# Nanobody recognition of a bacterial RNA-binding protein

The target is a bacterial RNA-binding protein.

Target sequence: MVELEKVLLNLVTPMVEEANSLDVRQMPSLNENEIILYVYAKSEDVARLIGRQGSMASALRQMMSIASRIEDKKITIKFETLTL

Starting nanobody, numbered sequentially along the chain: QVQLVESGGGLVQAGGSLRLSCAASGFTVSDNVMRWYRQAPGKEREWVAAINRHGGGTYYADSVKGRFTISRDNAKNTVYLQMNSLKPEDTAVYYCNVDYFISPRRIVQYWGQGTQVTVSA

Computed backbone of the complex, before any changes:
């Protein structure tokens, strides 16, 4: 099957200026019907990945569903700023 | 407890090579993005190289591209910085760094004590 962290990492890598700070992690969810992925980057790159009113973040969620072929679970993508 | 210990620094002539090691304990290097920084006297600490969790993503500052290589040995829980074609401007204390995850939103940075690299003309 497809490794979700790598898929999302590959999708976001060309969108950031400092890929050296980029990290993607799948985190545990209490809900078996939910997949939680965290994207860590510097603040300007986080802003790029979210986009205006979350438009880019929404597009990333849609691309994740297609690329992973996961249709029966909710994919949640969260963004956190690294303080480096 | 998280600990990073750098070693392998020393005095080398310009054009020479050194390999730095960063031995990690209290966490697994392959579960984290690992980085090298350096700080020359009177200057701000600067990022040098990074290796991502998947191992295939290596990144370098422009000043060291083509000369330095970051790698890791998961069995030894150790990260390396191979430094070739050294220049006097590479003289600095080199630090290993990790962002340690307490929780998805609580991240603490750990640094080693550093290892001195001196490149003579």
């Amino acid at each position: 099957m497809v490794e979700l962290e790598k898929v999302l990492l590959n999708l976001v890598t060309p969108m950031v200026e400092e890929a050296n700070s980029l990290d993607v992690r799948q985190m545990p969810s209490l809900n078996e019907n939910e997949i939680i992925l965290y994207v860590y980057a510097k603040s300007e790159d986080v802003a790029r990945l979210i986009g205006r009113q979350g438009s880019m973040a929404s597009a990333l969620r849609q691309m994740m569903s297609i690329a992973s072929r996961i249709e029966d679970k909710k994919i949640t993508i969260k963004f956190e700023t690294l303080t480096l | 407890q998280v600990q990073l210990v750098e070693s392998g620094g020393g005095l080398v002539q310009a054009g020479g090579s050194l390999r730095l090691s960063c031995a990690a304990s209290g966490f697994t290097v392959s579960d984290n993005v690992m980085r090298w920084y350096r700080q020359a006297p009177g200057k701000e600490r600067e990022w040098v190289a990074a290796i991502n969790r998947h191992g295939g993503g290596t990144y370098y500052a422009d000043s060291v591209k083509g000369r330095f290589t970051i790698s890791r040995d998961n069995a030894k829980n150790t990260v390396y910085l191979q430094m070739n074609s050294l220049k006097p401007e590479d003289t600095a204390v080199y630090y290993c760094n990790v962002d340690y995850f307490i929780s998805p939103r609580r991240i603490v940075q750990y640094w080693g004590q550093g290892t001195q690299v001196t490149v003579s003309a």

All structures and binding outcomes here are computed predictions, not experimental measurements.

## Step 1. Binder position 32

Here the binder carries p.Asn32Trp, which is predicted to bind far less well than the starting nanobody, the initial working design. In CDR1, Asn32 hydrogen-bonds to Arg25 on a target strand. The tryptophan variant has no reliable placement on the target, perhaps because a bulky indole cannot fit where a small amide sits. Asn32 stays.

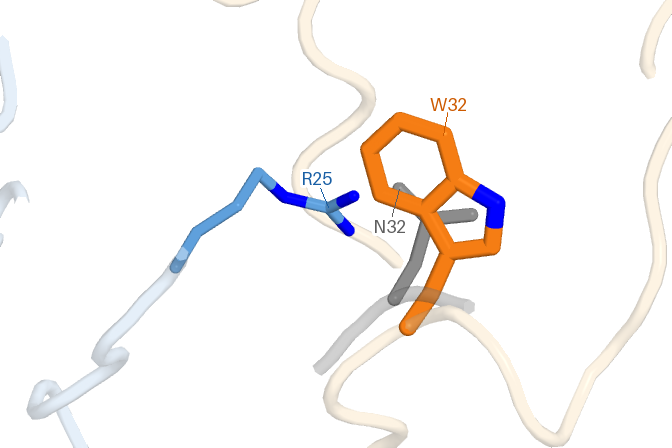
The p.Asn32Trp substitution beside target Arg25, with the old side chain in gray, the new one in orange and the target in blue. These views use one predicted model apiece and draw its polar contacts as dashes; a bond that most other predictions lack is treated as absent in the text.

## Step 2. Binder positions 59 and 101

p.Tyr59Phe with p.Phe101Leu: essentially no change in predicted binding. In CDR2, Phe59 rests against target loop residues Ala19 and Asn20 as tyrosine does, so the hydroxyl appears dispensable. In CDR3, Leu101 preserves phenylalanine's contacts with target Arg25 and Tyr40, suggesting that this packing needs no aromatic ring. Neither substitution is kept.

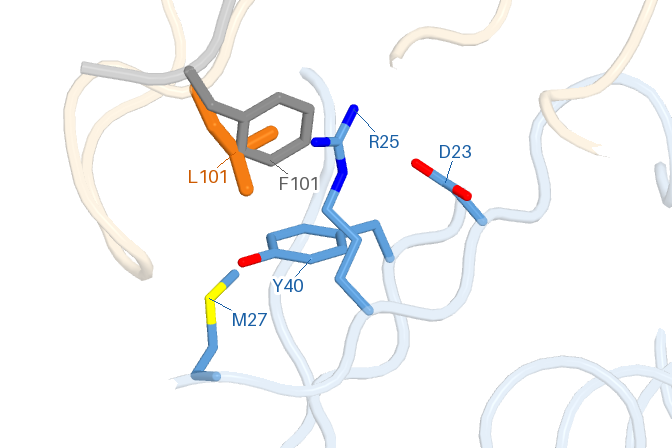
The p.Phe101Leu substitution with target Asp23, Arg25, Met27 and Tyr40.

## Step 3. Binder positions 59 and 105

Relative to the working design, p.Tyr59Lys with p.Arg105Lys seems to disfavor the predicted complex. Tyr59 ordinarily lies against target Ala19 and Asn20, and Arg105 in CDR3 against target Glu80. The variant's pose is too uncertain to assign contacts. Lysine conserves the charge at 105 but introduces one beside an uncharged patch at 59, making the latter the likelier liability. Both are discarded.

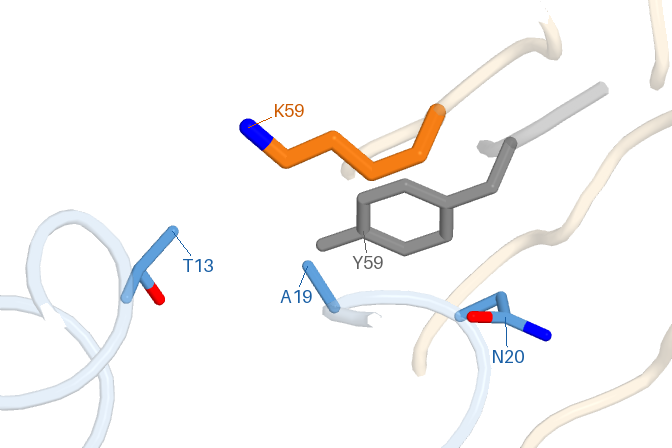
The p.Tyr59Lys substitution with target Thr13, Ala19 and Asn20.

## Step 4. Binder position 35

This step tries p.Arg35Leu; binding drops sharply, per the model. Arg35 in CDR1 only grazes target Asn20, Ser21 and Leu82, yet without it no dependable complex emerges. Such light contacts do not explain so large a loss. Arginine's reach and polar tip may suit this loop or support the binder's own structure, and it is retained.

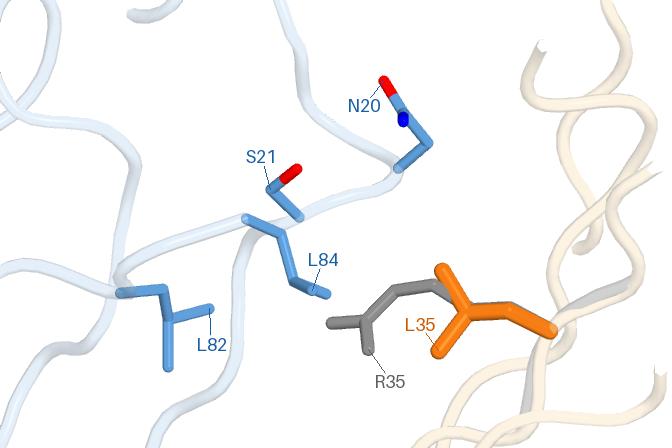
The p.Arg35Leu variant overlaid on the earlier design's pose, with target Asn20, Ser21, Leu82 and Leu84.

## Step 5. Binder positions 31 and 105

Carrying p.Asp31Trp and p.Arg105Lys, the binder roughly matches the working design in predicted binding. Residue 31 in CDR1 hydrogen-bonds to target Arg25 through its backbone, which tryptophan does equally well. Lys105 stays against target Glu80 and adds a salt bridge, without a net benefit for the pair. Its tolerance here points further toward Lys59 as the difficulty in step 3. Neither substitution is adopted.

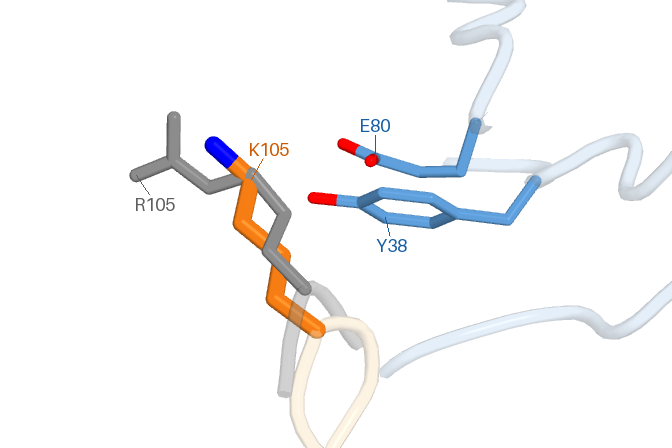
The p.Arg105Lys substitution with target Tyr38 and Glu80.

## Step 6. Binder positions 31 and 32

p.Asp31Ser with p.Asn32Lys: a much worse binder by prediction. Both original residues hydrogen-bond to target Arg25, whereas the variant cannot be positioned with confidence. Since position 31 accepts even tryptophan, suspicion falls on Lys32, which brings a longer, positive side chain near the target's arginine. The working design stands.

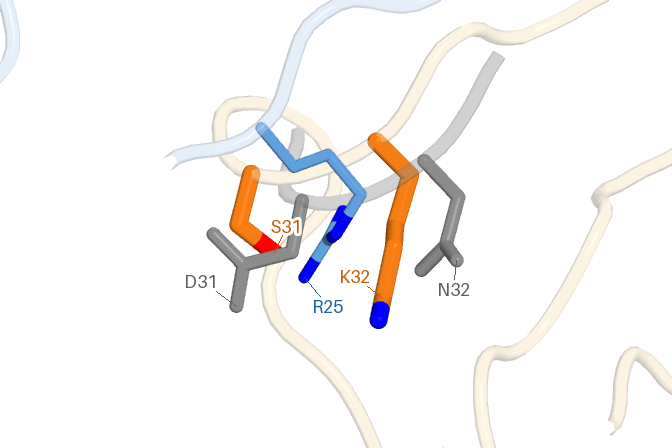
The p.Asn32Lys and p.Asp31Ser substitutions beside target Arg25.

## Step 7. Binder positions 35 and 104

Against the working design, p.Arg35Ile with p.Pro104Leu appears to strongly disfavor complex formation in the model. No clear binding mode remains. Pro104 in CDR3 normally nestles against target Met27 and Tyr38, while its backbone hydrogen-bonds to target Tyr40. Leucine may loosen that loop, but replacing Arg35 alone is already very costly, so proline's share is unknown. Both substitutions are dropped.

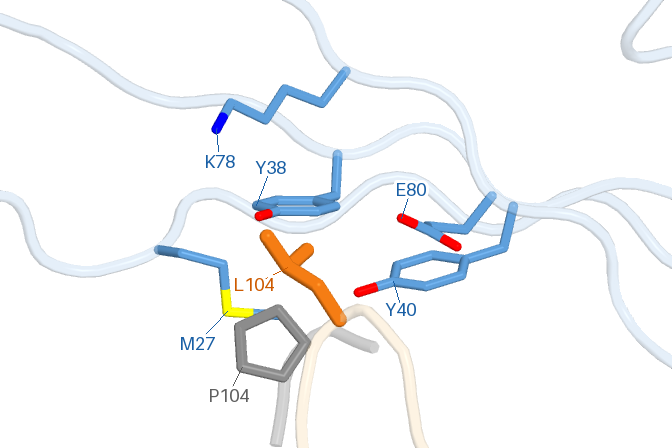
The p.Pro104Leu substitution, overlaid on the earlier design's pose, with target Met27, Tyr38, Tyr40, Lys78 and Glu80.

## Step 8. Binder positions 53 and 104

With p.Arg53Asn and p.Pro104Val, binding falls steeply, per the model, and the docking becomes uncertain. Arg53 in CDR2 forms salt bridges with target Glu5, on a helix, and Asp23, on a strand. It also hydrogen-bonds to the backbone of target Val24 and lies along target Arg25 despite their like charges. Short, neutral asparagine could hardly reproduce this network, while valine lacks proline's backbone restraint. Either may be responsible, and neither is kept.

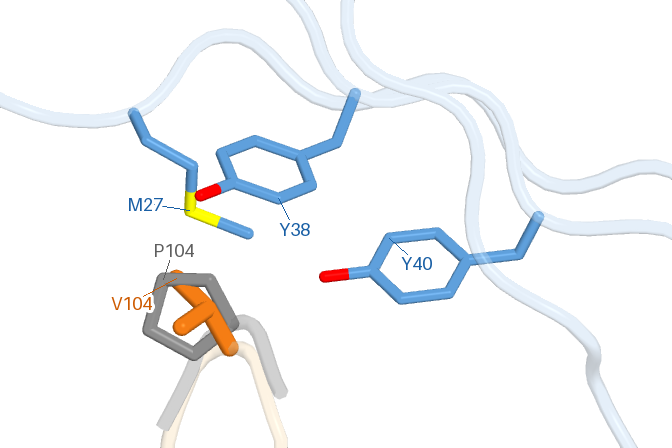
The p.Pro104Val substitution with target Met27, Tyr38 and Tyr40.

## Step 9. Binder positions 31 and 33

Here the binder carries p.Asp31Gly and p.Val33Ile, and is expected to bind about as well as the working design. Gly31 keeps the backbone hydrogen bond to target Arg25 with no side chain at all. Ile33 in CDR1 touches target Asp23 as valine does, and binder Arg53 gains packing against that same aspartate. The extra methyl group is accommodated, but the pair is not carried forward.

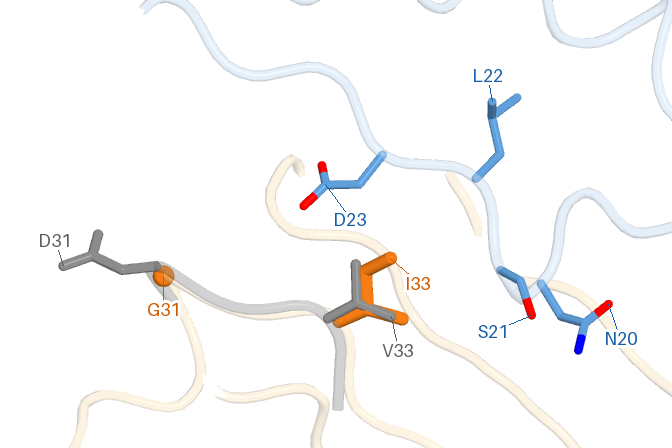
The p.Val33Ile and p.Asp31Gly substitutions with target Asn20, Ser21, Leu22 and Asp23.

## Step 10. Binder positions 53 and 107

p.Arg53Ile with p.Ile107Phe: far weaker predicted binding, with no trustworthy pose. Isoleucine at 53 offers no charge for target Glu5 and Asp23 and no side-chain donor for the target's Val24 backbone. In CDR3, Ile107 leans on target Tyr40, where phenylalanine could be too bulky. The effects cannot be separated, and both original residues stay.

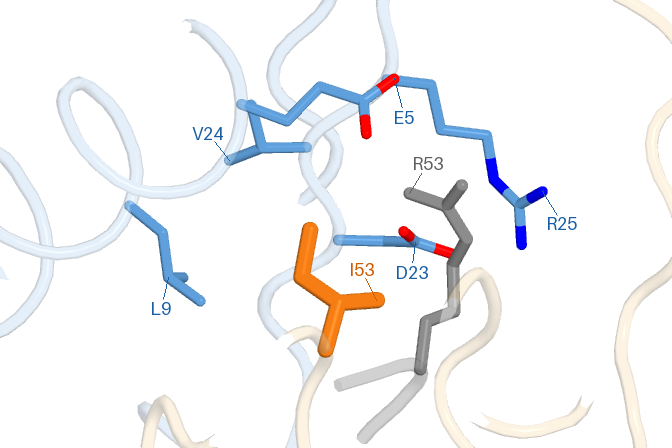
The p.Arg53Ile substitution with target Glu5, Leu9, Asp23, Val24 and Arg25.

## Step 11. Binder positions 59 and 101

Relative to the working design, p.Tyr59Trp with p.Phe101Ile seems to leave predicted complex formation largely unaffected. Trp59 still covers target Ala19 and Asn20, and Ile101 still meets target Arg25 and Tyr40. Binder His54 in CDR2 also picks up target Leu9. As in step 2, both sites appear to accept uncharged side chains of different shapes. The working design is unchanged.

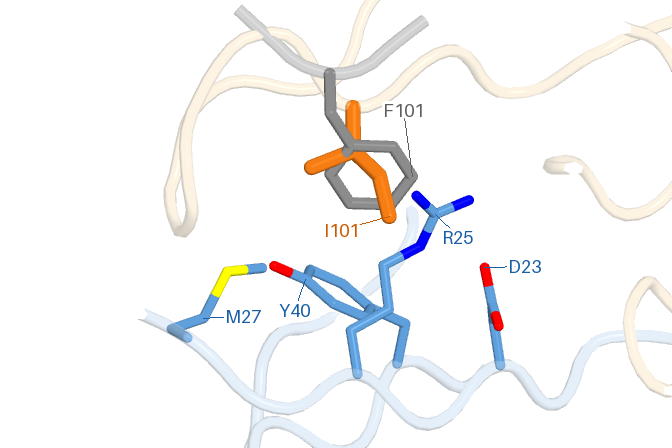
The p.Phe101Ile substitution with target Asp23, Arg25, Met27 and Tyr40.

## Step 12. Binder positions 53 and 104

This step tries p.Arg53Tyr with p.Pro104Ser; modelled binding drops greatly. The variant finds no convincing orientation. Tyrosine can donate a hydrogen bond but cannot form salt bridges with target Glu5 and Asp23, and serine offers little surface to target Met27 and Tyr38. Loss of Arg53 is the common thread with steps 8 and 10, although it never occurs alone. Both substitutions are rejected.

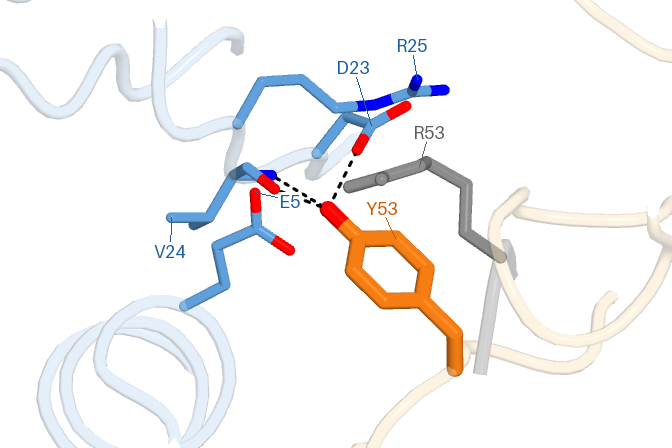
The p.Arg53Tyr substitution with target Glu5, Asp23, Val24 and Arg25.

## Step 13. Binder positions 33 and 99

Carrying p.Val33Ile and p.Asp99Leu, the binder is predicted to outperform the working design. Asp99 in CDR3 only skims target Leu82 and Leu84, a greasy neighborhood for a carboxylate. Leu99 instead settles against target Ser21 and Leu84, while Ile33 reaches target Ser21 as well as Asp23. Binder Arg35 gains a hydrogen bond to that serine. Binder Asn32 loses its bond to target Arg25, so that bond appears dispensable.

Since Ile33 brings no gain in step 9, Leu99 is the likelier contributor, though the two may cooperate. Both enter the working design.

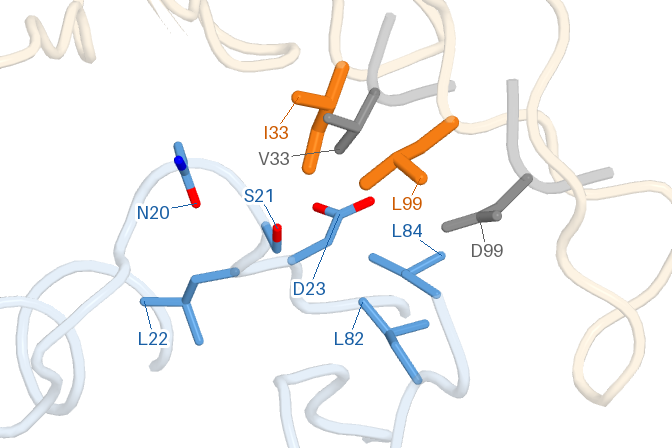
The p.Val33Ile and p.Asp99Leu substitutions with target Asn20, Ser21, Leu22, Asp23, Leu82 and Leu84.

## Step 14. Binder positions 33 and 107

p.Ile33Ala with p.Ile107Val: a worse binder in the prediction. Val107 preserves isoleucine's contacts with target Tyr40 and Leu82, but Ala33 has no lasting hold on target Ser21 or Asp23. Binder Leu99 also loses target Ser21 and Leu84. This suggests that a branched side chain at 33 helps seat its neighbor. Both isoleucines stay.

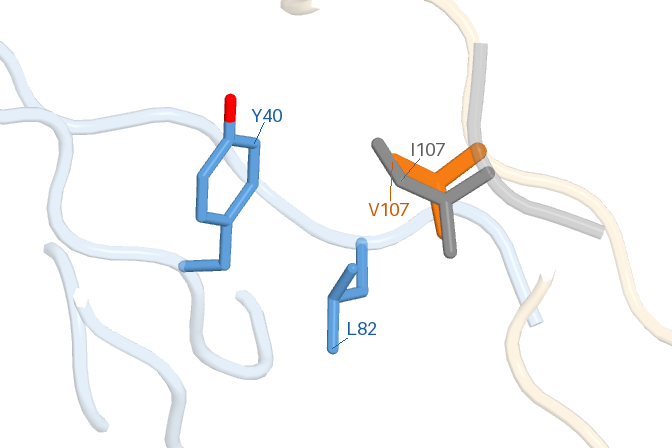
The p.Ile107Val substitution with target Tyr40 and Leu82.

## Step 15. Binder positions 33 and 35

Compared with the working design, p.Ile33Tyr with p.Arg35Asn seems to heavily disfavor the modelled complex, leaving its geometry unresolved. Tyrosine may overfill the space that Ile33 occupies beside target Ser21 and Asp23. Asparagine is polar but probably too short to inherit Arg35's hydrogen bond to target Ser21. Either could account for the loss, and neither is retained.

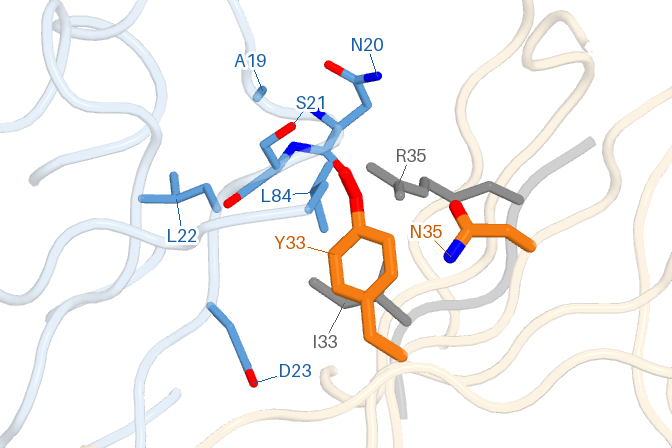
The p.Ile33Tyr and p.Arg35Asn substitutions with target Ala19, Asn20, Ser21, Leu22, Asp23 and Leu84.

## Step 16. Binder positions 59 and 99

With p.Tyr59Asn and p.Leu99Ile, binding rises, per the model. Tyr59 by now touches only target Ala19, whereas the smaller Asn59 meets both Ala19 and Asn20. Ile99 keeps leucine's contacts with target Ser21 and Leu84, and binder Arg35 switches its hydrogen bond from target Ser21 to Asn20. A closer fit around this target loop is plausible, but neither substitution can claim it alone. Both join the working design.

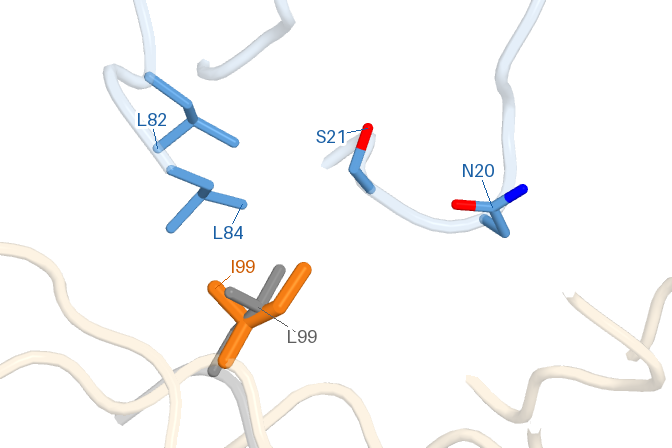
The p.Leu99Ile substitution with target Asn20, Ser21, Leu82 and Leu84.

## Step 17. Binder position 52

Here the binder carries p.Asn52Arg, which underperforms the working design in predicted binding. Asn52 in CDR2 merely brushes target Leu9. Arginine extends across target Leu9, Leu22 and Asp23 and hydrogen-bonds to the backbone of target Ala19 and Leu22, so the local contacts alone do not explain the decline. Burying its charge may cost more than those bonds repay, and binder Arg105 now sits near the like-charged target Lys78. Asn52 stays.

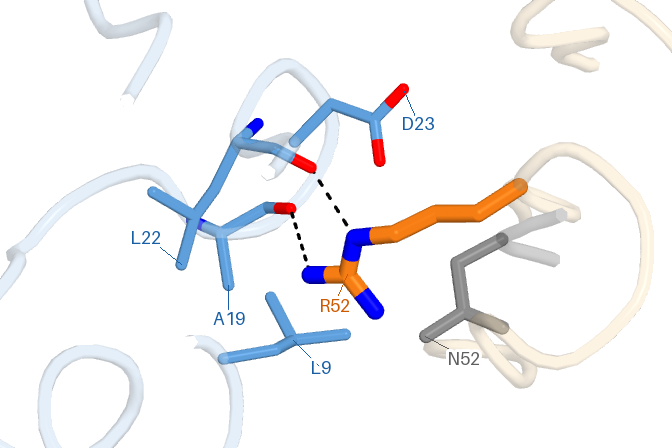
The p.Asn52Arg substitution with target Leu9, Ala19, Leu22 and Asp23.

## Step 18. Binder positions 31 and 35

p.Asp31Glu with p.Arg35Leu: a far poorer predicted binder, without a credible pose. Glutamate is a mild change at a position that bonds to target Arg25 through its backbone. Leucine, however, cannot supply the hydrogen bond that Arg35 makes while lying against target Asn20. Given step 4, it is the probable cause. Both are set aside.

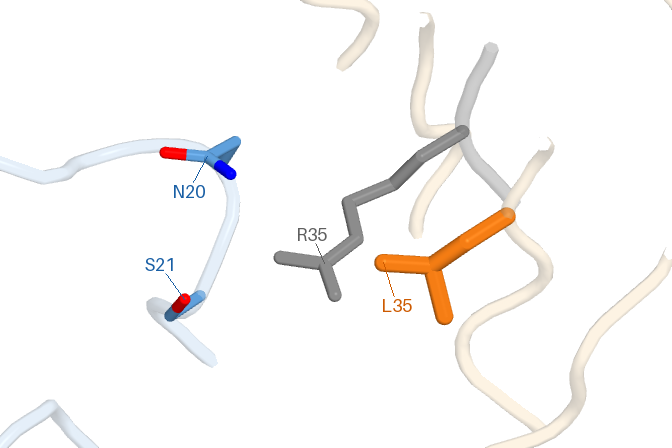
The p.Arg35Leu substitution with target Asn20 and Ser21.

## Step 19. Binder position 101

Relative to the working design, p.Phe101His seems to favor the predicted complex. Histidine keeps phenylalanine's packing against target Arg25 and Tyr40, while binder His54 gains contact with target Glu5 and Leu9. A smaller, more polar ring may suit the arginine and tyrosine better, although the contacts leave the cause unsettled. The substitution is kept.

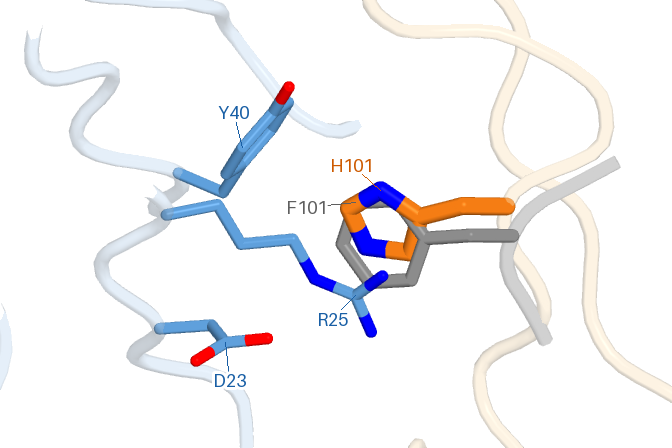
The p.Phe101His substitution with target Asp23, Arg25 and Tyr40.

## The resulting design

The best design overall differs from the start by p.Val33Ile, p.Tyr59Asn, p.Asp99Ile and p.Phe101His. It is predicted to bind far better, with a confidently modelled interface.

Final sequence: QVQLVESGGGLVQAGGSLRLSCAASGFTVSDNIMRWYRQAPGKEREWVAAINRHGGGTNYADSVKGRFTISRDNAKNTVYLQMNSLKPEDTAVYYCNVIYHISPRRIVQYWGQGTQVTVSA

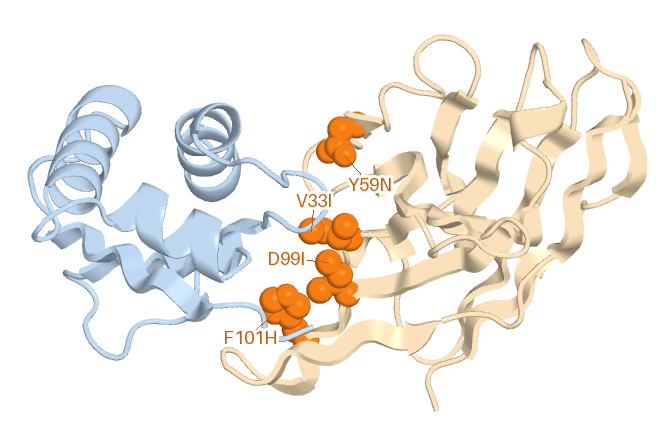
The whole final complex, with the target in pale blue, the binder in pale orange and side chains that differ from the start as orange spheres.

## What the predictions favor

The predictions favor arginine at binder position 35, beside target Asn20 and Ser21, and at 53, bridging target Glu5 and Asp23. Every variant lacking either fares far worse, though only position 35 is tested alone. Medium, branched hydrophobic side chains suit binder position 33, against target Ser21 and Asp23, and 99, against target Ser21 and Leu84.

Around target Tyr40, the favored binder residues are His101, Pro104 and Ile107, with the latter two supported only by paired substitutions. Binder position 105 accepts either arginine or lysine opposite target Glu80. Position 59 accepts aromatic rings or asparagine, and position 31, which bonds through its backbone, tolerates both glycine and tryptophan.

The models argue against large side chains at binder position 32, arginine at 52 and, less certainly, lysine at 59 and alanine or tyrosine at 33. Added contacts alone do not ensure better predicted binding, and a residue with only slight contact can still be hard to replace.